A binder for this winged helix-turn-helix transcriptional regulator from Streptomycetaceae faced a mixed chemical problem. The site combined strands bearing exposed leucine and tryptophan side chains with helices and loops rich in charged groups. Covering the greasy parts meant also accommodating polar neighbors that would otherwise be content in water.

The target sequence: MSQSDEIGRSANRDPHPEAGANECRYLQSIHDLRHLLNGEWVWDVFVSLRSGPLQYTGILAAIRERSLENGWPGRNHTYLQDSTLNRTLRRLEEAELVDRLREDSFPYRTTYWLTPPAEQLLAAAMPFVEWAEEHSGLLDRTRRRRGGGRTGL

The starting design, an 81-residue minibinder: SRKEELKKQKIKFKLYQLYRALKNHPEEYRNEVDKNYKIIRKGGFEPTEEMAEFLKRLSEKDLSEEAKKVLKELIEVLNEN

Predicted starting complex, target first:
Amino acid sequence: MSQSDEIGRSANRDPHPEAGANECRYLQSIHDLRHLLNGEWVWDVFVSLRSGPLQYTGILAAIRERSLENGWPGRNHTYLQDSTLNRTLRRLEEAELVDRLREDSFPYRTTYWLTPPAEQLLAAAMPFVEWAEEHSGLLDRTRRRRGGGRTGL
Amino acid sequence: SRKEELKKQKIKFKLYQLYRALKNHPEEYRNEVDKNYKIIRKGGFEPTEEMAEFLKRLSEKDLSEEAKKVLKELIEVLNEN
């Protein structure tokens, strides 16, 4: 309407400038992503499926093998349980990041794959990974602090 | 129904395979696959008129052998009873 609003109105309920609106969208997006990607093993599933579809047992084996080989310092759990993987896959399917197909003939195996949005998300995350590699000292110190204040049982 | 859900899962799997097969093609092709993937997930298992038009347009393009194979398989799944 009018851009010649009185000085007294400028101190009131005016919508935040474009910079403020961008800040709100940024925060909302970050909060949404934190919720979407919640789960200790979510990224392990993503990595397992990045190269193509796998059956359930293939996902489980790939994650367990990498965990044994790498140890993953700073992790609360180093061995993936069946029930945890099942729950994780169910949540990712509900989130539309993973889809599945149950075979209609014996042995009725279930094949899982990353949806296009999930593949796009993995690609979009590469700058984050690059940042982490460039700041390994910071991350090493963060892991050591967590070790001193361990929250697991 | 179980039969409808199975067909829907097969269509989504073929769309996923097509998405990956189109990696070295114009990005717009993969964008159209992504669009149709979302439509199938939210709707029924019947192909939409928009999906049929997409598949026709895509079949007229210069596609890799892998993409041609997957496209043919997708059409076969769509025509299953």

All structures and outcomes here came from computational prediction and assessment of the interface, with nothing measured. Each design was compared with the parent sequence, meaning the best one up to that point.

The first design changed phenylalanine 13 to leucine and tyrosine 16 to valine in the binder's first helix. Both rings had rested on the target's Pro53 and Trp113, with Phe13 also reaching Leu101 and Thr111. The prediction flagged an affinity gain, and both mutations were carried forward. Leu13 kept Pro53 and Trp113, and Val16 kept Trp113. Smaller side chains may have let the helix settle, since the binder's Leu6 now reached the target's Leu101.

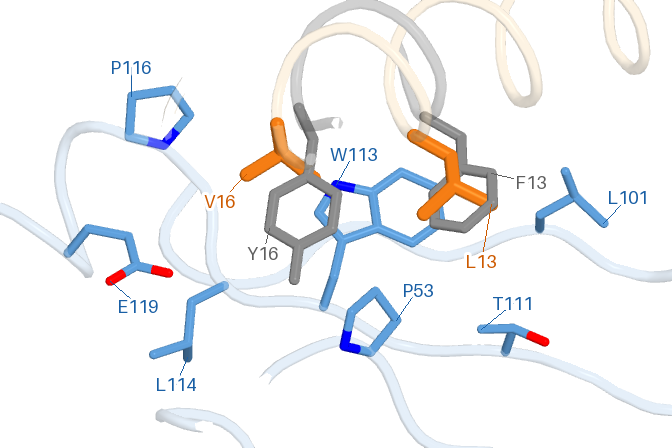
Phenylalanine 13 to leucine and tyrosine 16 to valine near the target's Pro53 and Trp113, with old side chains gray, new ones orange and target residues blue. These views use one predicted model apiece and draw its polar contacts as dashes; the text follows the consensus of the predictions, so the two can differ.

Next came lysine 10 to isoleucine and leucine 13 to methionine. Lys10 had lain against the target's Leu101, and Leu13 against Pro53 and Trp113. As a binder, this design was predicted to be far inferior to the parent sequence. No reliable bound arrangement emerged, leaving no contacts to explain why.

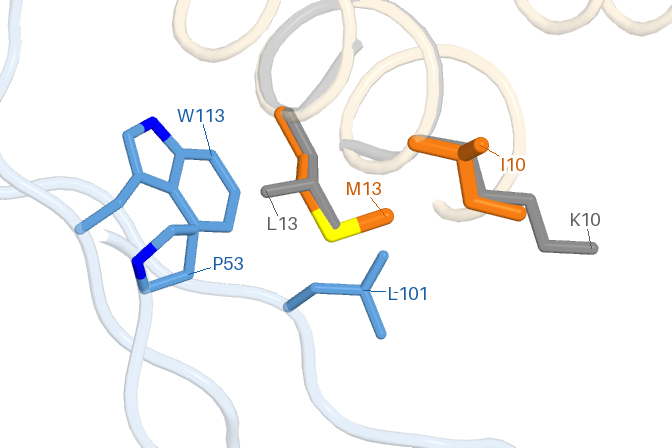
Lysine 10 to isoleucine and leucine 13 to methionine, overlaid on the parent pose near the target's Pro53, Leu101 and Trp113.

Another design combined lysine 10 to arginine, leucine 13 to aspartate and aspartate 34 to glutamate. Besides those same nonpolar contacts, this involved Asp34 in the second helix, which touched the target's Pro116 and hydrogen-bonded to Gln120. The mutant was expected to grip far less tightly, and could not be placed with confidence. Burying a charge at position 13 was a plausible culprit, though not an isolated one.

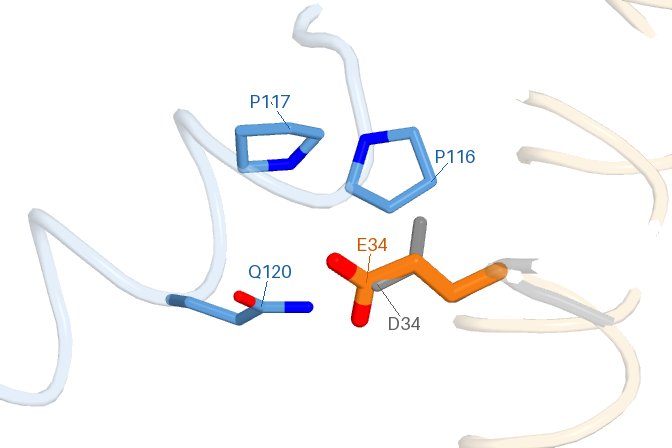
Aspartate 34 to glutamate, overlaid on the parent pose beside the target's Pro116 and Gln120.

Tyrosine 19 to arginine was paired with arginine 41 to lysine. Tyr19 had met the target's Pro116, Glu119 and Gln120, while Arg41 formed salt bridges with Glu96 and Asp99. Predicted binding was neither a gain nor a loss. Arg19 kept only Glu119 and Lys41 had no lasting partner, but new hydrogen bonds from the binder's Gln9 may have compensated. Neither mutation was kept.

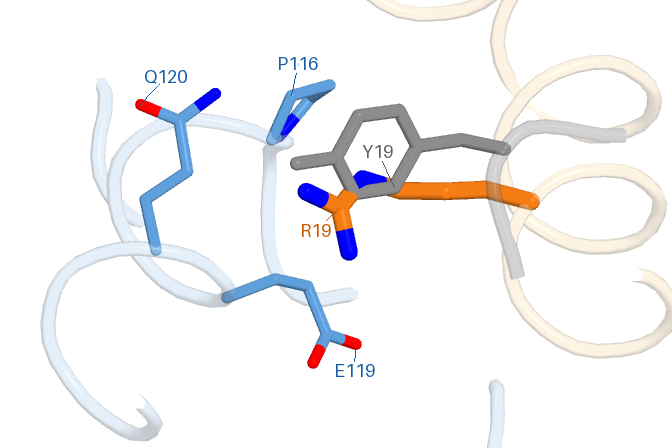
Tyrosine 19 to arginine beside the target's Pro116, Glu119 and Gln120.

Then came lysine 12 to leucine, at a position that had formed a salt bridge with the target's Asp99. It helped modelled binding and joined the parent sequence. Leu12 only grazed Asp99 and Trp113, so contacts hardly explained the gain. Perhaps the exposed salt bridge had been worth little, and leucine favored the helix.

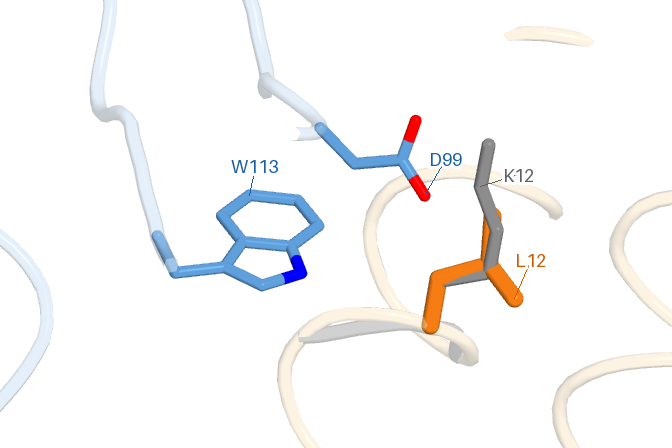
Lysine 12 to leucine near the target's Asp99 and Trp113.

Glutamine 9 to glutamate altered a residue that touched the target's Arg100 and Leu101 and hydrogen-bonded to the backbone of Arg102. It left predicted binding about as it was, and was set aside. The similarly shaped Glu9 lost Arg100 but preserved the other interactions.

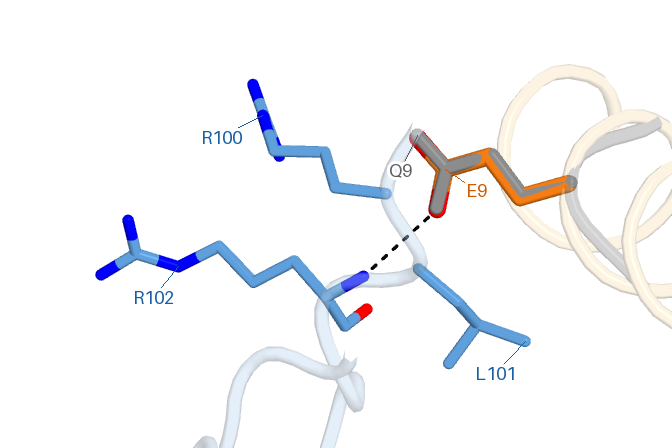
Glutamine 9 to glutamate beside the target's Arg100, Leu101 and Arg102.

Leucine 13 to phenylalanine and valine 16 to tyrosine restored the original rings where both smaller residues had touched the target's Trp113. The prediction suggested little effect on affinity, so the parent sequence stood. Phe13 gained Thr111 and Tyr16 gained Pro53, while the binder's Leu6 lost Leu101. With Leu12 present, the smaller pair apparently held no clear advantage.

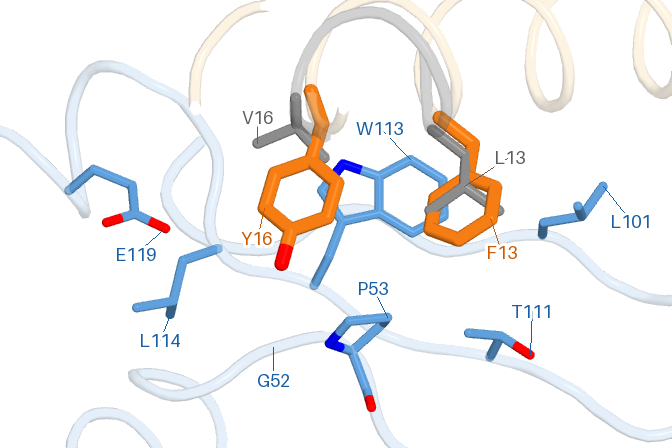
Leucine 13 to phenylalanine and valine 16 to tyrosine around the target's Pro53, Thr111 and Trp113.

The next design made leucine 6 to methionine, tyrosine 37 to leucine and arginine 41 to leucine. Leu6 had touched the target's Leu101 and Asp104, Tyr37 had hydrogen-bonded to Asp99 and Trp113, and Arg41 had paired with Glu96 and Asp99. The result was presumably a far poorer binder, with no dependable docking predicted. Leucines could supply none of those polar interactions, a likely cost beside acidic residues.

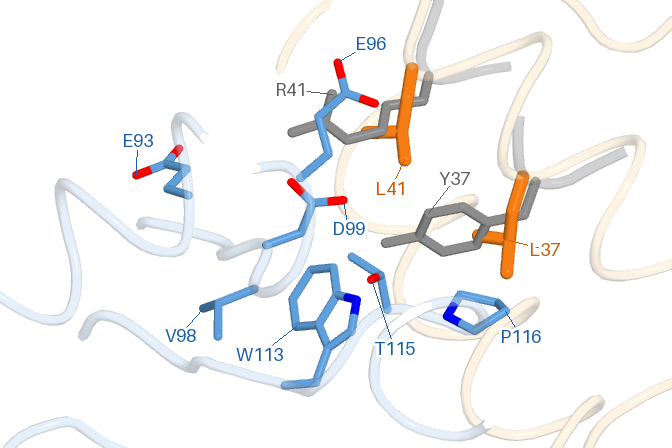
Tyrosine 37 to leucine and arginine 41 to leucine, overlaid on the parent pose near the target's Glu96, Asp99 and Trp113.

Leucine 6 to proline came with tyrosine 19 to glutamine and aspartate 34 to glycine. Leu6 had sat by the target's Leu101, while Tyr19 and Asp34 both engaged Pro116 and Gln120. This form was computed to hold on much more loosely. Pro6 and Gln19 merely brushed the target, and Gly34 made no stable contact. Proline and glycine may also have destabilized their helices.

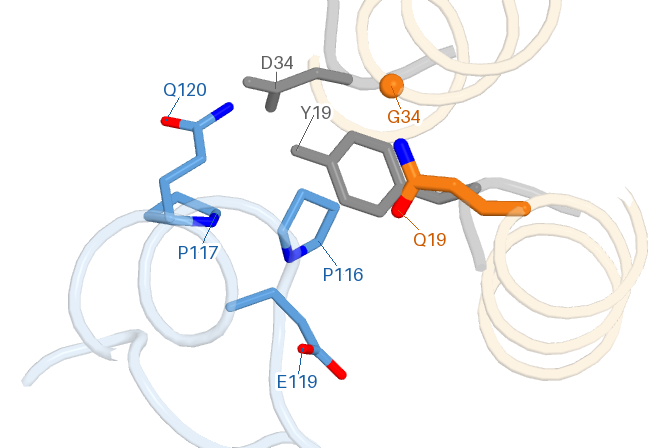
Tyrosine 19 to glutamine and aspartate 34 to glycine near the target's Pro116 and Gln120.

Leucine 13 to phenylalanine was then tried alone, at the contact with the target's Pro53 and Trp113. It was neither a step forward nor back in predicted binding, and was not retained. The ring added Leu101 and Thr111, but the binder's Leu6 and Arg20 each lost a contact, suggesting an even trade.

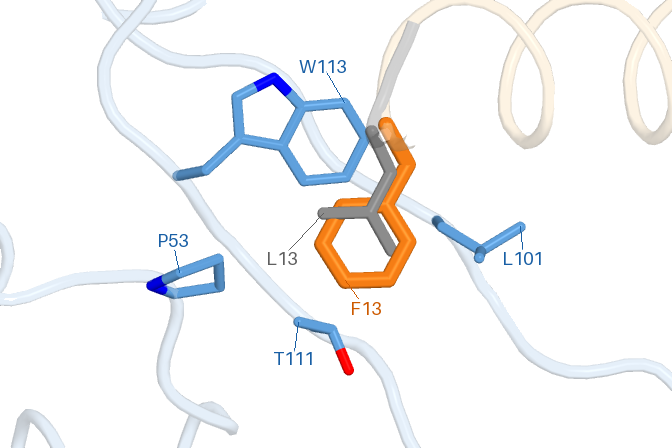
Leucine 13 to phenylalanine among the target's Pro53, Leu101, Thr111 and Trp113.

Leucine 13 to valine and valine 16 to glutamate changed both residues lying on the target's Trp113. The pair badly hurt modelled binding, and no convincing complex formed. Shortening one side chain and charging the other probably left this nonpolar patch poorly covered.

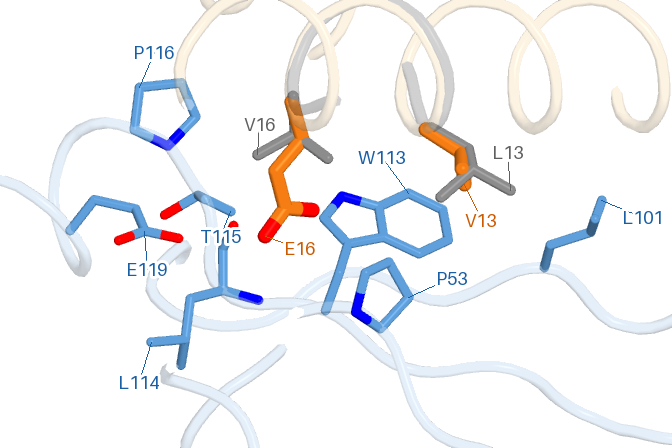
Leucine 13 to valine and valine 16 to glutamate, overlaid on the parent pose near the target's Pro53 and Trp113.

Glutamine 9 to serine, arginine 20 to lysine and tyrosine 37 to isoleucine followed. Gln9 had bonded to the target's Arg102 backbone and Tyr37 to Asp99 and Trp113, while Arg20 linked the backbone of Arg50 and Ser51 with Glu119. The combination greatly weakened predicted binding, leaving the placement uncertain. Serine's shorter reach, lysine's fewer hydrogen-bond donors and the missing tyrosine hydroxyl could each have contributed.

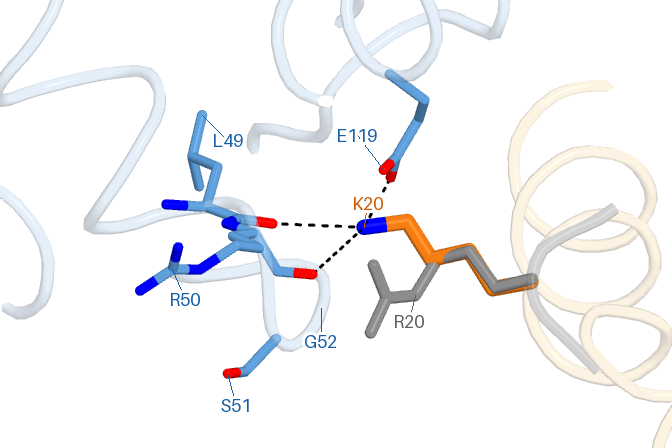
Arginine 20 to lysine beside the target's Arg50, Ser51 and Glu119.

Glutamine 9 to lysine and tyrosine 37 to lysine revisited the residues bonded to the target's Arg102, Asp99 and Trp113. The prediction flagged a large affinity loss. The binder shifted, with Lys9 pairing with Glu93 and Lys37 with Glu119, which also lay close to the binder's like-charged Asp34. New salt bridges apparently could not replace the original fit.

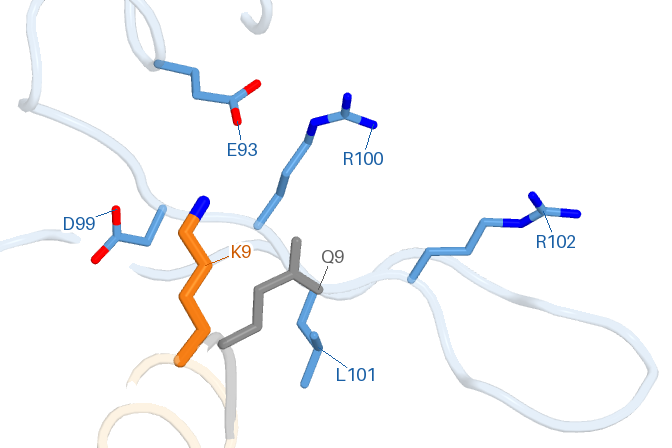
Glutamine 9 to lysine with the target's Glu93, Asp99 and Arg102.

Leucine 13 to phenylalanine returned alongside aspartate 34 to asparagine and arginine 41 to glutamine. Leu13 had touched the target's Pro53 and Trp113, Asp34 had bonded to Gln120, and Arg41 to Glu96 and Asp99. This binder was expected to be inferior to the parent sequence. Asn34 lost the Gln120 bond, and Gln41 bonded to Asp99 but could form no salt bridges. Since Phe13 alone had been neutral, the charge removals were the likelier cause.

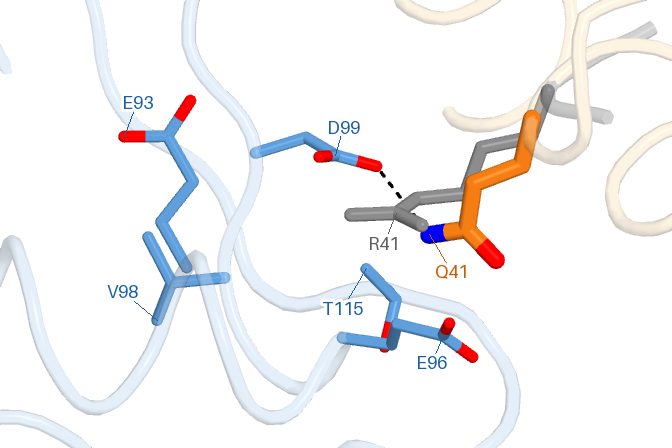
Arginine 41 to glutamine near the target's Glu93, Glu96 and Asp99.

Another design joined glutamine 9 to glutamate, leucine 13 to phenylalanine and asparagine 36 to histidine. Gln9 had bonded to the target's Arg102 backbone, Leu13 had touched Pro53 and Trp113, and Asn36 had no regular partner. This form was predicted to grip more tightly and became the parent sequence. Glu9 added a salt bridge with Arg102, Phe13 reached Leu101 and Thr111, and His36 still had no steady contact. Glu9 and Phe13 had each been neutral alone, so the gain could reflect their combination or an indirect effect of His36.

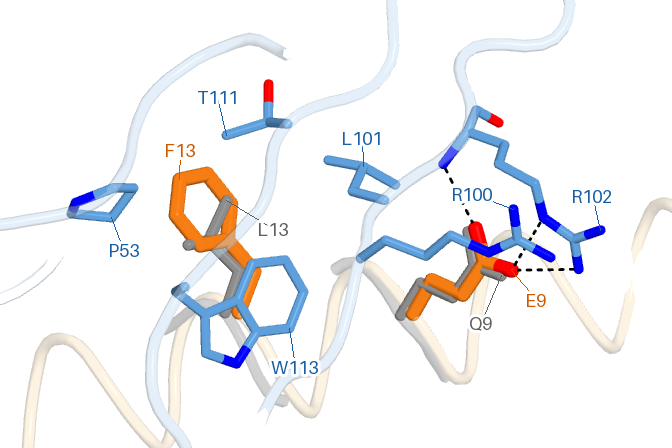
Glutamine 9 to glutamate and leucine 13 to phenylalanine near the target's Leu101, Arg102 and Trp113.

Glutamate 5 to glutamine changed a residue that only skimmed the target's Arg102. Computed binding was essentially unchanged, and the mutation was dropped. Gln5 stayed just as peripheral, probably too loosely engaged for charge to matter.

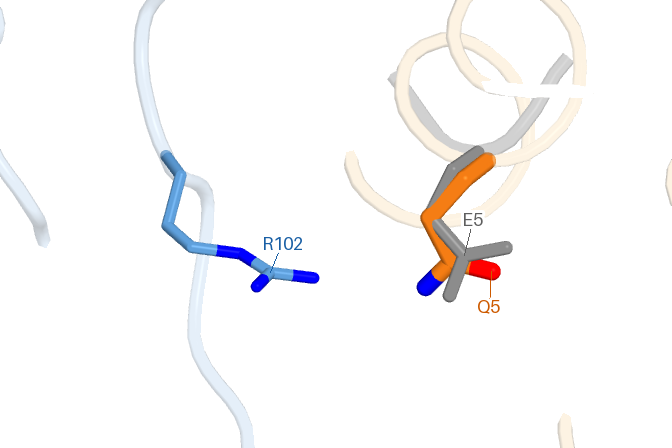
Glutamate 5 to glutamine beside the target's Arg102.

The best design overall therefore differed from the start by Glu9, Leu12, Val16 and His36, with Phe13 restored. It had a confidently modelled interface and was predicted to bind far better than the starting design.

Its sequence: SRKEELKKEKILFKLVQLYRALKNHPEEYRNEVDKHYKIIRKGGFEPTEEMAEFLKRLSEKDLSEEAKKVLKELIEVLNEN

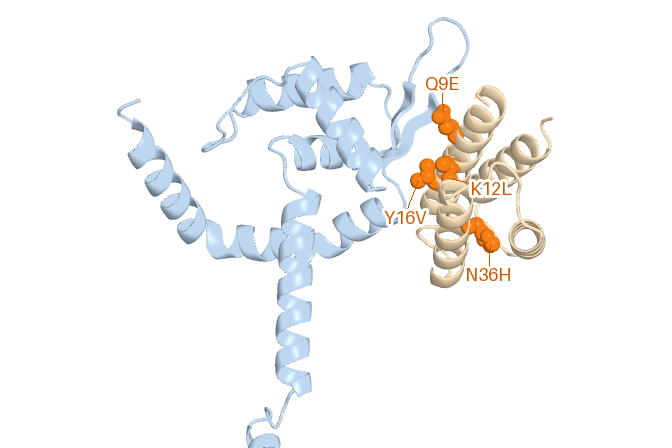
The whole final complex, with the target pale blue, the binder pale orange and side chains that differ from the start as orange spheres.

Taken together, the predictions favored nonpolar cover for the target's Pro53 and Trp113, with phenylalanine or leucine at binder position 13, valine or tyrosine at 16, and leucine over lysine nearby at 12. Around that patch they favored precise polar partners: glutamate or glutamine at 9 for the target's Arg102, Arg20 for its Arg50 and Ser51 backbone and Glu119, Asp34 for Gln120, and Tyr37 for Asp99 and Trp113. Tyr19 and Arg41 completed the rim, though one design replaced both without predicted cost.

The predictions disfavored designs with acids at 13 or 16, replacements for Tyr37, uncharged residues at 41, or proline and glycine in the contacting helices. Those warnings all came from combined mutations, so the blame on any one position remained an inference.